# Side-chain swaps in a nanobody against a Bacillota nucleotidyltransferase domain-containing protein

A tryptophan, set in a helix rich in glutamate and arginine, is the most distinctive residue of the site examined here. The target is a nucleotidyltransferase domain-containing protein from Bacillota, and the binder is a 115-residue nanobody.

Target sequence: MDRTALLETVRRIALEHVRGTDVRVYLFGSWARGEERRSSDIDIGLWSSRPLSREWIASLRERFEESTVPRRVDVVDLTRVDPAFVQRVLKEGIQWSDSEIASKPPSGR

Starting nanobody: QLQLVESGGGLVQAGGSMRLSCAASRNPETIIMGWHRQAPGKQRELVAKILGKWTFLADSVKGRFTISRDNTKNTVYLQMNSLKVEDTAVYYCAAFDSRVEDDYWGQGTQVTVSS

Predicted structure:
Amino acid sequence: MDRTALLETVRRIALEHVRGTDVRVYLFGSWARGEERRSSDIDIGLWSSRPLSREWIASLRERFEESTVPRRVDVVDLTRVDPAFVQRVLKEGIQWSDSEIASKPPSGR
Amino acid sequence: QLQLVESGGGLVQAGGSMRLSCAASRNPETIIMGWHRQAPGKQRELVAKILGKWTFLADSVKGRFTISRDNTKNTVYLQMNSLKVEDTAVYYCAAFDSRVEDDYWGQGTQVTVSS
């Protein structure tokens, strides 16, 4: 599975999981910077103005584990981490969306 | 508020089948619906989950149980086949939205598997 197909699969699963919610999805880390190695985890951040359910987030992790994605997908709950880390993800990450910018991340443009 | 009503529990012989139903008071399509169970003296454990078309089954029930939904009835089903005595438990329907305050639980239904 090439890079484009891999990231599109991860994006589709994440967006399907958050559909109907106010949760925003960010790609961050080495894959967002184009610095990934063959074995690099794919880092996904979830952000909302309200605390996210741990069971709901755990279900996304299980969804990735059962998928055909051949990489570990690390799902980070941005509502429960250090604010400095959140600011870094929001600044340097790529926001995924199902609007006109669904094929092009809004963050870092 | 989301209300959950379980039905379908009871007594069944080992090797038998049973279907549990969980009726939701509104459309649960964007909410994770699931089944947990608690056997006497044990911790509650996850059995199955469904969100849209995605499903998950715990390893202990894979190949024997399936989870499905009927959107026209706002109902989620747990089909239990090849039942074992160790499946004896109170089964709870649960719903989890993305927000913490939107976790909902039914009152439970007893499933007893006799040899």
């Amino acid at each position: 599975m090439d890079r484009t197909a891999l990231l599109e699969t991860v994006r589709r699963i994440a967006l399907e999981h958050v559909r109907g919610t106010d949760v925003r999805v960010y790609l961050f880390g080495s894959w967002a910077r184009g610095e990934e190695r063959r074995s690099s985890d794919i880092d996904i951040g979830l952000w909302s103005s309200r605390p996210l359910s741990r069971e709901w987030i755990a279900s996304l992790r299980e969804r990735f584990e059962e998928s055909t994605v051949p990489r570990r997908v690390d799902v980070v709950d941005l509502t429960r981490v250090d604010p400095a880390f959140v600011q870094r993800v929001l600044k340097e990450g790529i926001q995924w969306s199902d609007s006109e910018i669904a094929s092009k991340p809004p963050s870092g443009r | 508020q989301l209300q959950l009503v379980e039905s379908g529990g009871g007594l069944v012989q080992a090797g038998g089948s049973m279907r549990l139903s969980c009726a939701a008071s509104r459309n649960p399509e964007t909410i994770i619906m699931g089944w947990h169970r608690q056997a006497p003296g044990k911790q509650r454990e996850l059995v199955a989950k469904i969100l849209g078309k995605w499903t998950f089954l715990a390893d202990s029930v894979k190949g024997r149980f399936t989870i499905s939904r009927d959107n026209t009835k706002n109902t989620v089903y747990l089909q239990m086949n090849s039942l074992k005595v160790e499946d004896t438990a109170v089964y709870y329907c649960a719903a989890f939205d993305s927000r913490v305050e939107d976790d909902y639980w039914g009152q439970g239904t007893q499933v007893t598997v006799s040899s």

Numbering is sequential along each chain and follows no antibody scheme. All structures and binding effects are computed estimates that await experimental confirmation.

## Step 1: D103L

Binder Asp103, in CDR3, grazes target Ser53. The D103L mutant is predicted to bind about as well as the starting design, which is retained. Leucine finds no lasting partner, and a new contact between binder Phe96 and target Trp56 brings no evident benefit.

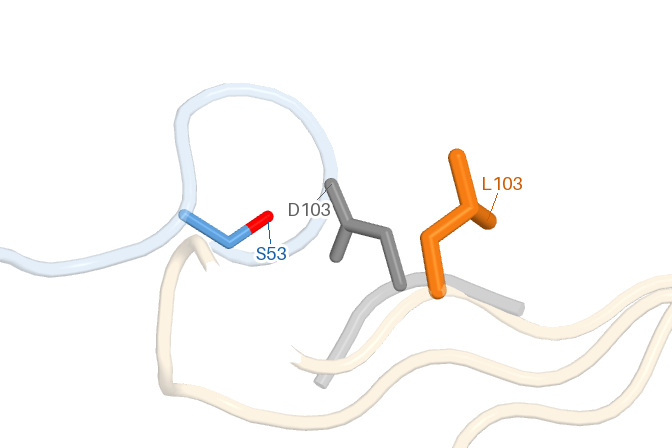
D103L beside target Ser53, with the old side chain gray, the new one orange and target residues blue. Here and below, any dashes link polar atoms that lie close in one sampled model; a bond that most other predictions lack is treated as absent in the text.

## Step 2: W54V+F56Y

In CDR2, binder Trp54 lies against target Ser59 and Arg63 and hydrogen-bonds to Glu66, which binder Phe56 also contacts. If W54V+F56Y is tested, it should come out far behind the starting design. The variant cannot be placed reliably on the target, and this pair alone implicates neither swap in particular.

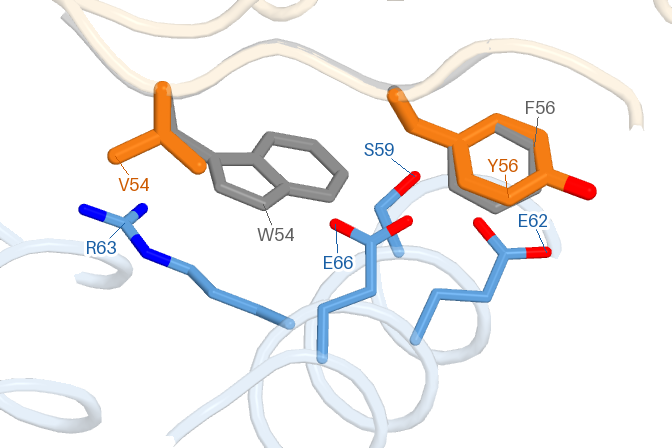
W54V+F56Y overlaid on the earlier pose, with target Ser59, Glu62, Arg63 and Glu66.

## Step 3: W54V

Valine alone now replaces binder Trp54 opposite target Ser59, Arg63 and Glu66. Checked in silico, W54V looks like a severe downgrade. No convincing complex forms, probably because valine can neither span the helix surface nor donate the indole's hydrogen bond.

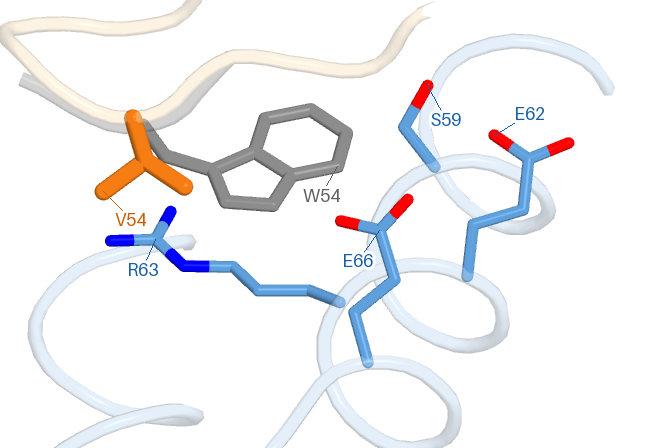
W54V overlaid on the earlier pose, with target Ser59, Arg63 and Glu66.

## Step 4: V100T

Binder Val100, in CDR3, only brushes target Pro51 and Ser53. Variant V100T is predicted to be strongly affinity-lowering. Its placement becomes uncertain. Threonine exchanges a methyl for a hydroxyl, but such faint contacts do not explain so large a loss.

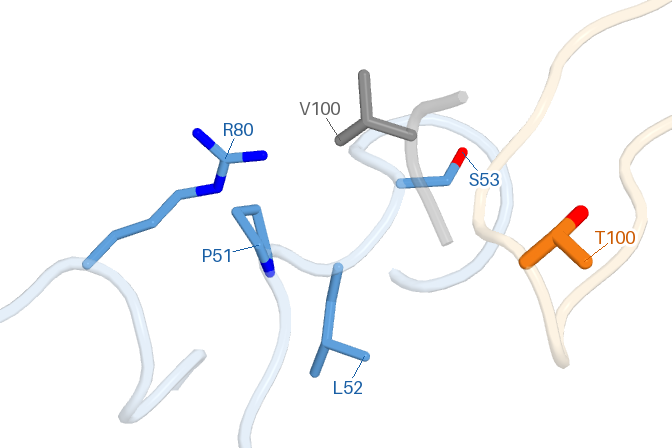
V100T overlaid on the earlier pose, with target Pro51, Leu52 and Ser53.

## Step 5: K49H

Binder Lys49, in CDR2, hydrogen-bonds to target Ser59 and forms a salt bridge with Glu62. The K49H mutant is expected to bind far less avidly than the starting design. No dependable binding mode emerges; histidine, shorter and mostly neutral, presumably cannot sustain the salt bridge.

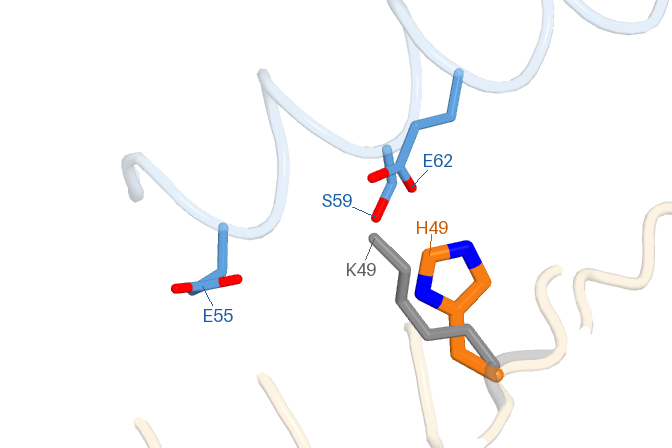
K49H overlaid on the earlier pose, with target Glu55, Ser59 and Glu62.

## Step 6: L57Y+V100T

Binder Leu57, in CDR2, has no persistent target contact, while Val100 skims target Pro51 and Ser53. If tested, L57Y+V100T should fall far behind the starting design. The complex is poorly defined. V100T alone does similar damage, so the tyrosine's effect is unknown.

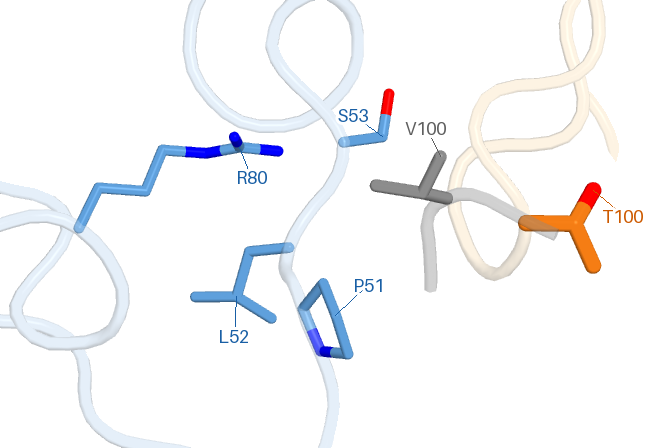
V100T with target Pro51, Leu52, Ser53 and Arg80.

## Step 7: L51W

Binder Leu51, in CDR2, rests on target His17. In silico, L51W looks like a major downgrade. The nanobody has no reliable orientation, perhaps because an indole is too bulky for the space leucine fills.

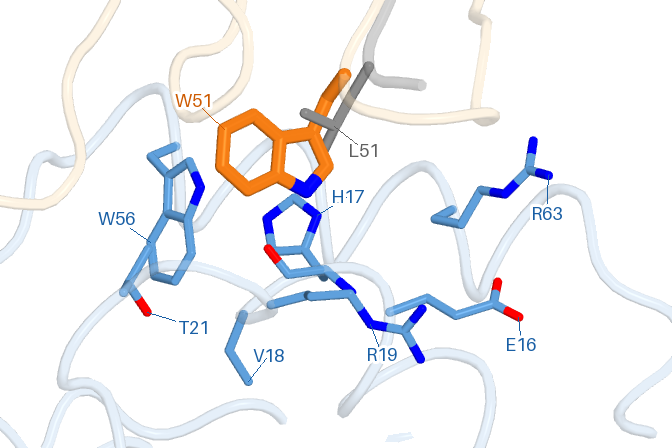
L51W with target His17, Arg19, Trp56 and Arg63.

## Step 8: I32H+F56Y

Binder Ile32, in CDR1, sits against target Trp56, and binder Phe56 against target Glu66. Variant I32H+F56Y is computed to be sharply affinity-lowering. No trustworthy arrangement results. A polar imidazole may suit the tryptophan less than isoleucine does, but neither swap is examined alone.

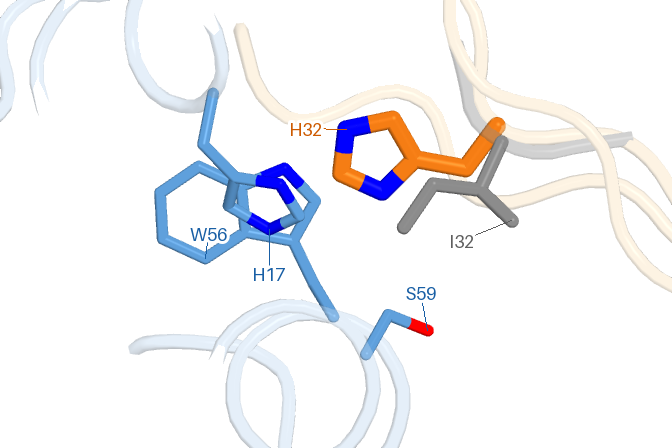
I32H overlaid on the earlier pose, with target His17, Trp56 and Ser59.

## Step 9: W54V+S98P

Binder Trp54 covers target Ser59 and Arg63, while Ser98, in CDR3, touches target Trp56 and pairs backbone to backbone with Ser53. The W54V+S98P mutant is predicted to bind much less avidly than the starting design. Its position is unresolved. Proline lacks an amide hydrogen and could disturb the pairing, although W54V suffices for a large loss.

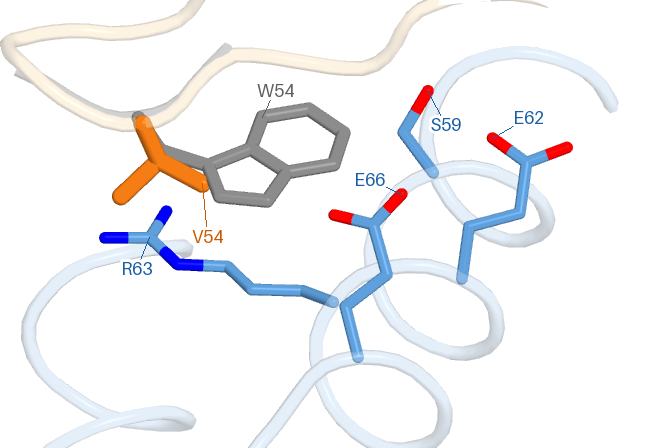
W54V overlaid on the earlier pose, near target Ser59, Glu62 and Arg63.

## Step 10: T30N+W54V

Binder Thr30, in CDR1, lightly touches target Arg19, and Trp54 engages target Ser59, Arg63 and Glu66. In a test, T30N+W54V should trail the starting design by a wide margin. As with W54V alone, no credible complex appears, which masks any effect of asparagine.

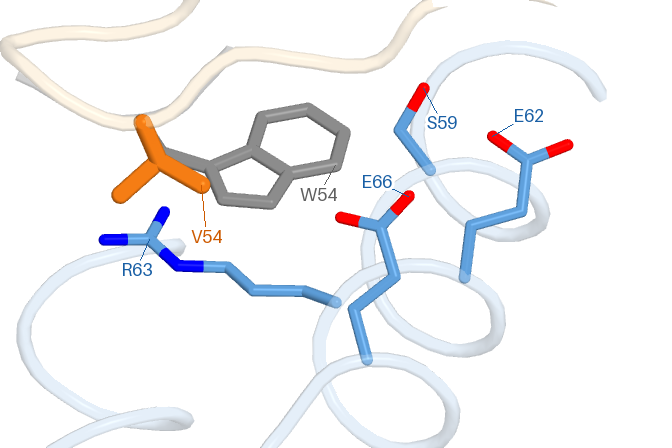
W54V overlaid on the earlier pose, beside target Ser59, Arg63 and Glu66.

## Step 11: F96I

Binder Phe96, in CDR3, leans on target Glu55. Checked computationally, F96I looks like an upgrade, and it becomes the best design so far. Isoleucine contacts both target Glu55 and Trp56. Elsewhere, binder Arg99 gains a salt bridge with target Asp22, while binder Asp103 approaches the like-charged target Glu55. The smaller, branched side chain may let the whole loop settle better, since reaching Trp56 brings no gain in step 1.

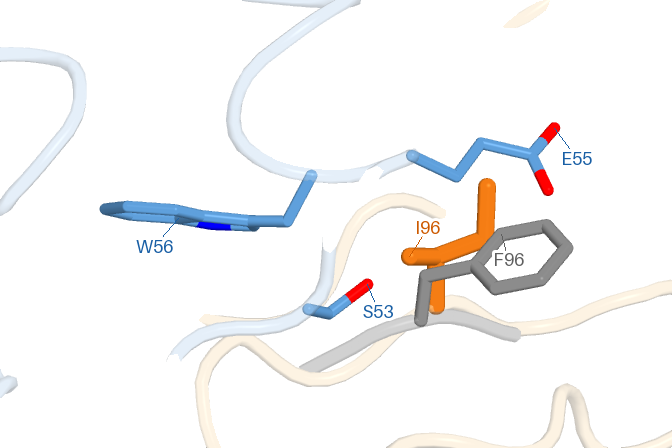
F96I with target Ser53, Glu55 and Trp56.

## Step 12: W54L

With F96I carried forward, leucine replaces binder Trp54 at target Ser59, Arg63 and Glu66. Variant W54L is modelled as strongly affinity-lowering. It lacks a well-defined binding mode. Leucine is larger than valine yet also fails, suggesting a need for the broad ring, its hydrogen bond, or both.

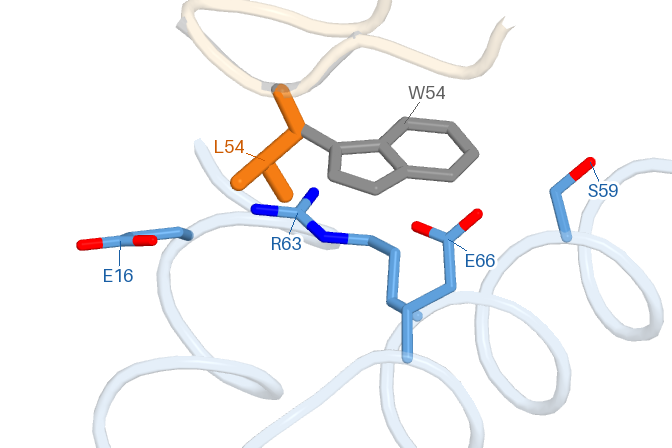
W54L overlaid on the earlier pose, with target Ser59, Arg63 and Glu66.

## Step 13: K49R+S98Q

Binder Lys49 bonds to target Ser59 and Glu62, and binder Ser98 meets target Ser53 and Trp56. The K49R+S98Q mutant is expected to bind far less avidly than the best design so far. It cannot be positioned with confidence. Arginine keeps the charge, so crowding by either larger side chain is a plausible cause.

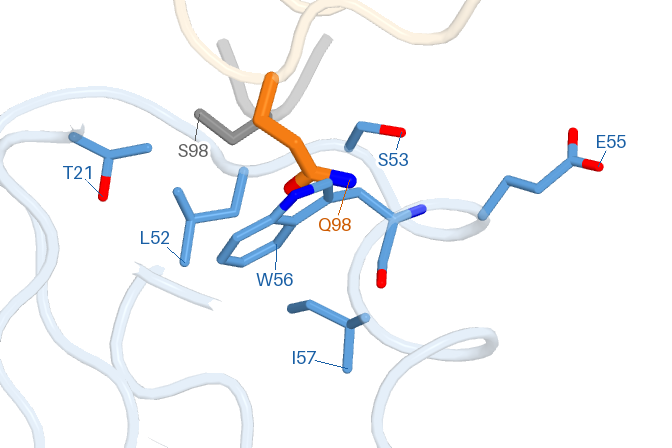
S98Q overlaid on the earlier pose, with target Leu52, Ser53 and Trp56.

## Step 14: R99H

Binder Arg99, in CDR3, pairs with target Asp22 but also presses against the positively charged Arg50. If R99H is tested, it should come out ahead of the best design so far, and it is kept. Histidine hydrogen-bonds to target Asp22, Ser48 and Arg50 and nestles against Arg50 and Leu52. A mostly neutral ring probably relieves the repulsion while satisfying polar neighbours.

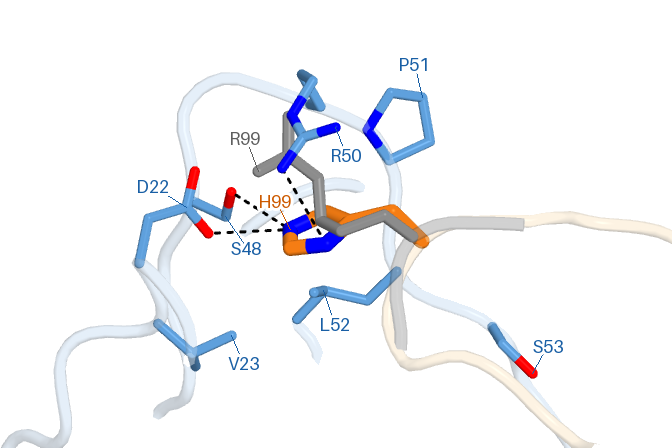
R99H with target Asp22, Ser48, Arg50 and Leu52.

## Step 15: I32G+L51V

Binder Ile32 and Leu51 lie against target Trp56 and His17, respectively. In silico, I32G+L51V looks like a downgrade and is set aside. Valine still reaches His17, but glycine loses Trp56. New contacts from binder Lys49, Trp54 and Asp97 to target Glu55, Glu62 and Ser53, respectively, do not compensate. Lost hydrophobic packing is a likely cause, though the swaps are not separated.

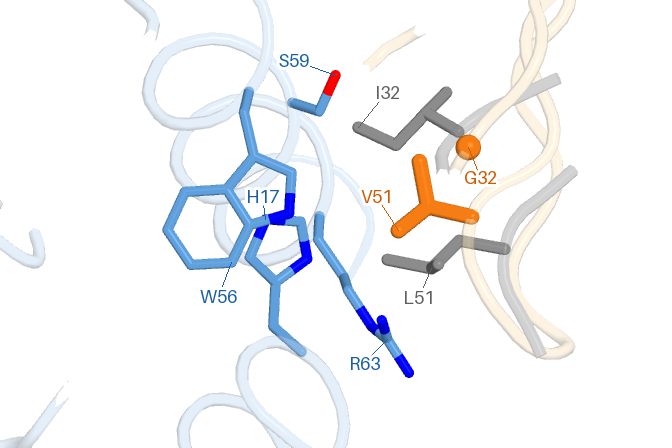
I32G+L51V with target His17, Trp56, Ser59 and Arg63.

## Step 16: D97E+D103Q

In CDR3, binder Asp97 grazes target Ser53 and Trp56, while binder Asp103 now has no stable partner. Variant D97E+D103Q is predicted to be affinity-enhancing and is carried forward. Glu97 keeps the same faint contacts, and Gln103 brushes target Glu55. Removing a negative charge near that glutamate might help, but D103L does so without benefit in the starting design, and the contacts leave this joint gain unexplained.

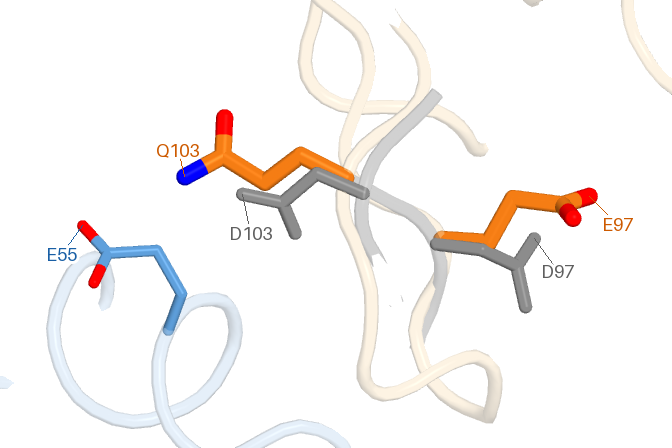
D97E+D103Q with target Glu55.

## F96I+D97E+R99H+D103Q and the target's preferences

The best design overall carries F96I+D97E+R99H+D103Q and is predicted to be far better than the start, with a confidently modelled interface.

Final nanobody: QLQLVESGGGLVQAGGSMRLSCAASRNPETIIMGWHRQAPGKQRELVAKILGKWTFLADSVKGRFTISRDNTKNTVYLQMNSLKVEDTAVYYCAAIESHVEDQYWGQGTQVTVSS

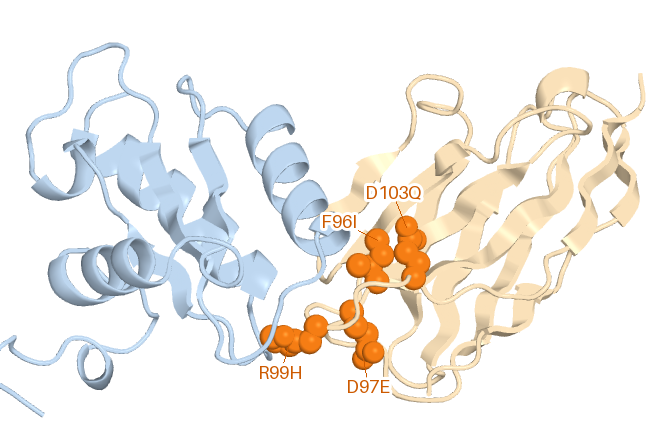
The final complex, with the target pale blue, the binder pale orange and side chains that differ from the start as orange spheres.

Along the target helix, the predictions favor binder Trp54 across Ser59, Arg63 and Glu66, and binder Lys49 paired with Glu62. Medium-sized aliphatic side chains suit the target's rings, with binder Ile32 and Ile96 on Trp56 and binder Leu51 on His17. Against the target's loops, they favor a small Ser98 for backbone pairing with target Ser53, and histidine over arginine at binder position 99, beside target Asp22 and Arg50. Binder Glu97 and Gln103 are favored as a pair.

The final model also places binder Thr30 on target Gly20, binder Phe56 on target Glu62 and Glu66, and binder Glu101 in salt bridges with target Arg54 and Arg80, although no swap isolates these contributions.

In the binder, the predictions disfavor valine or leucine at 54, histidine at 49, tryptophan at 51 and threonine at 100. Paired swaps suggest, less firmly, leaving Ile32 and Ser98 unchanged.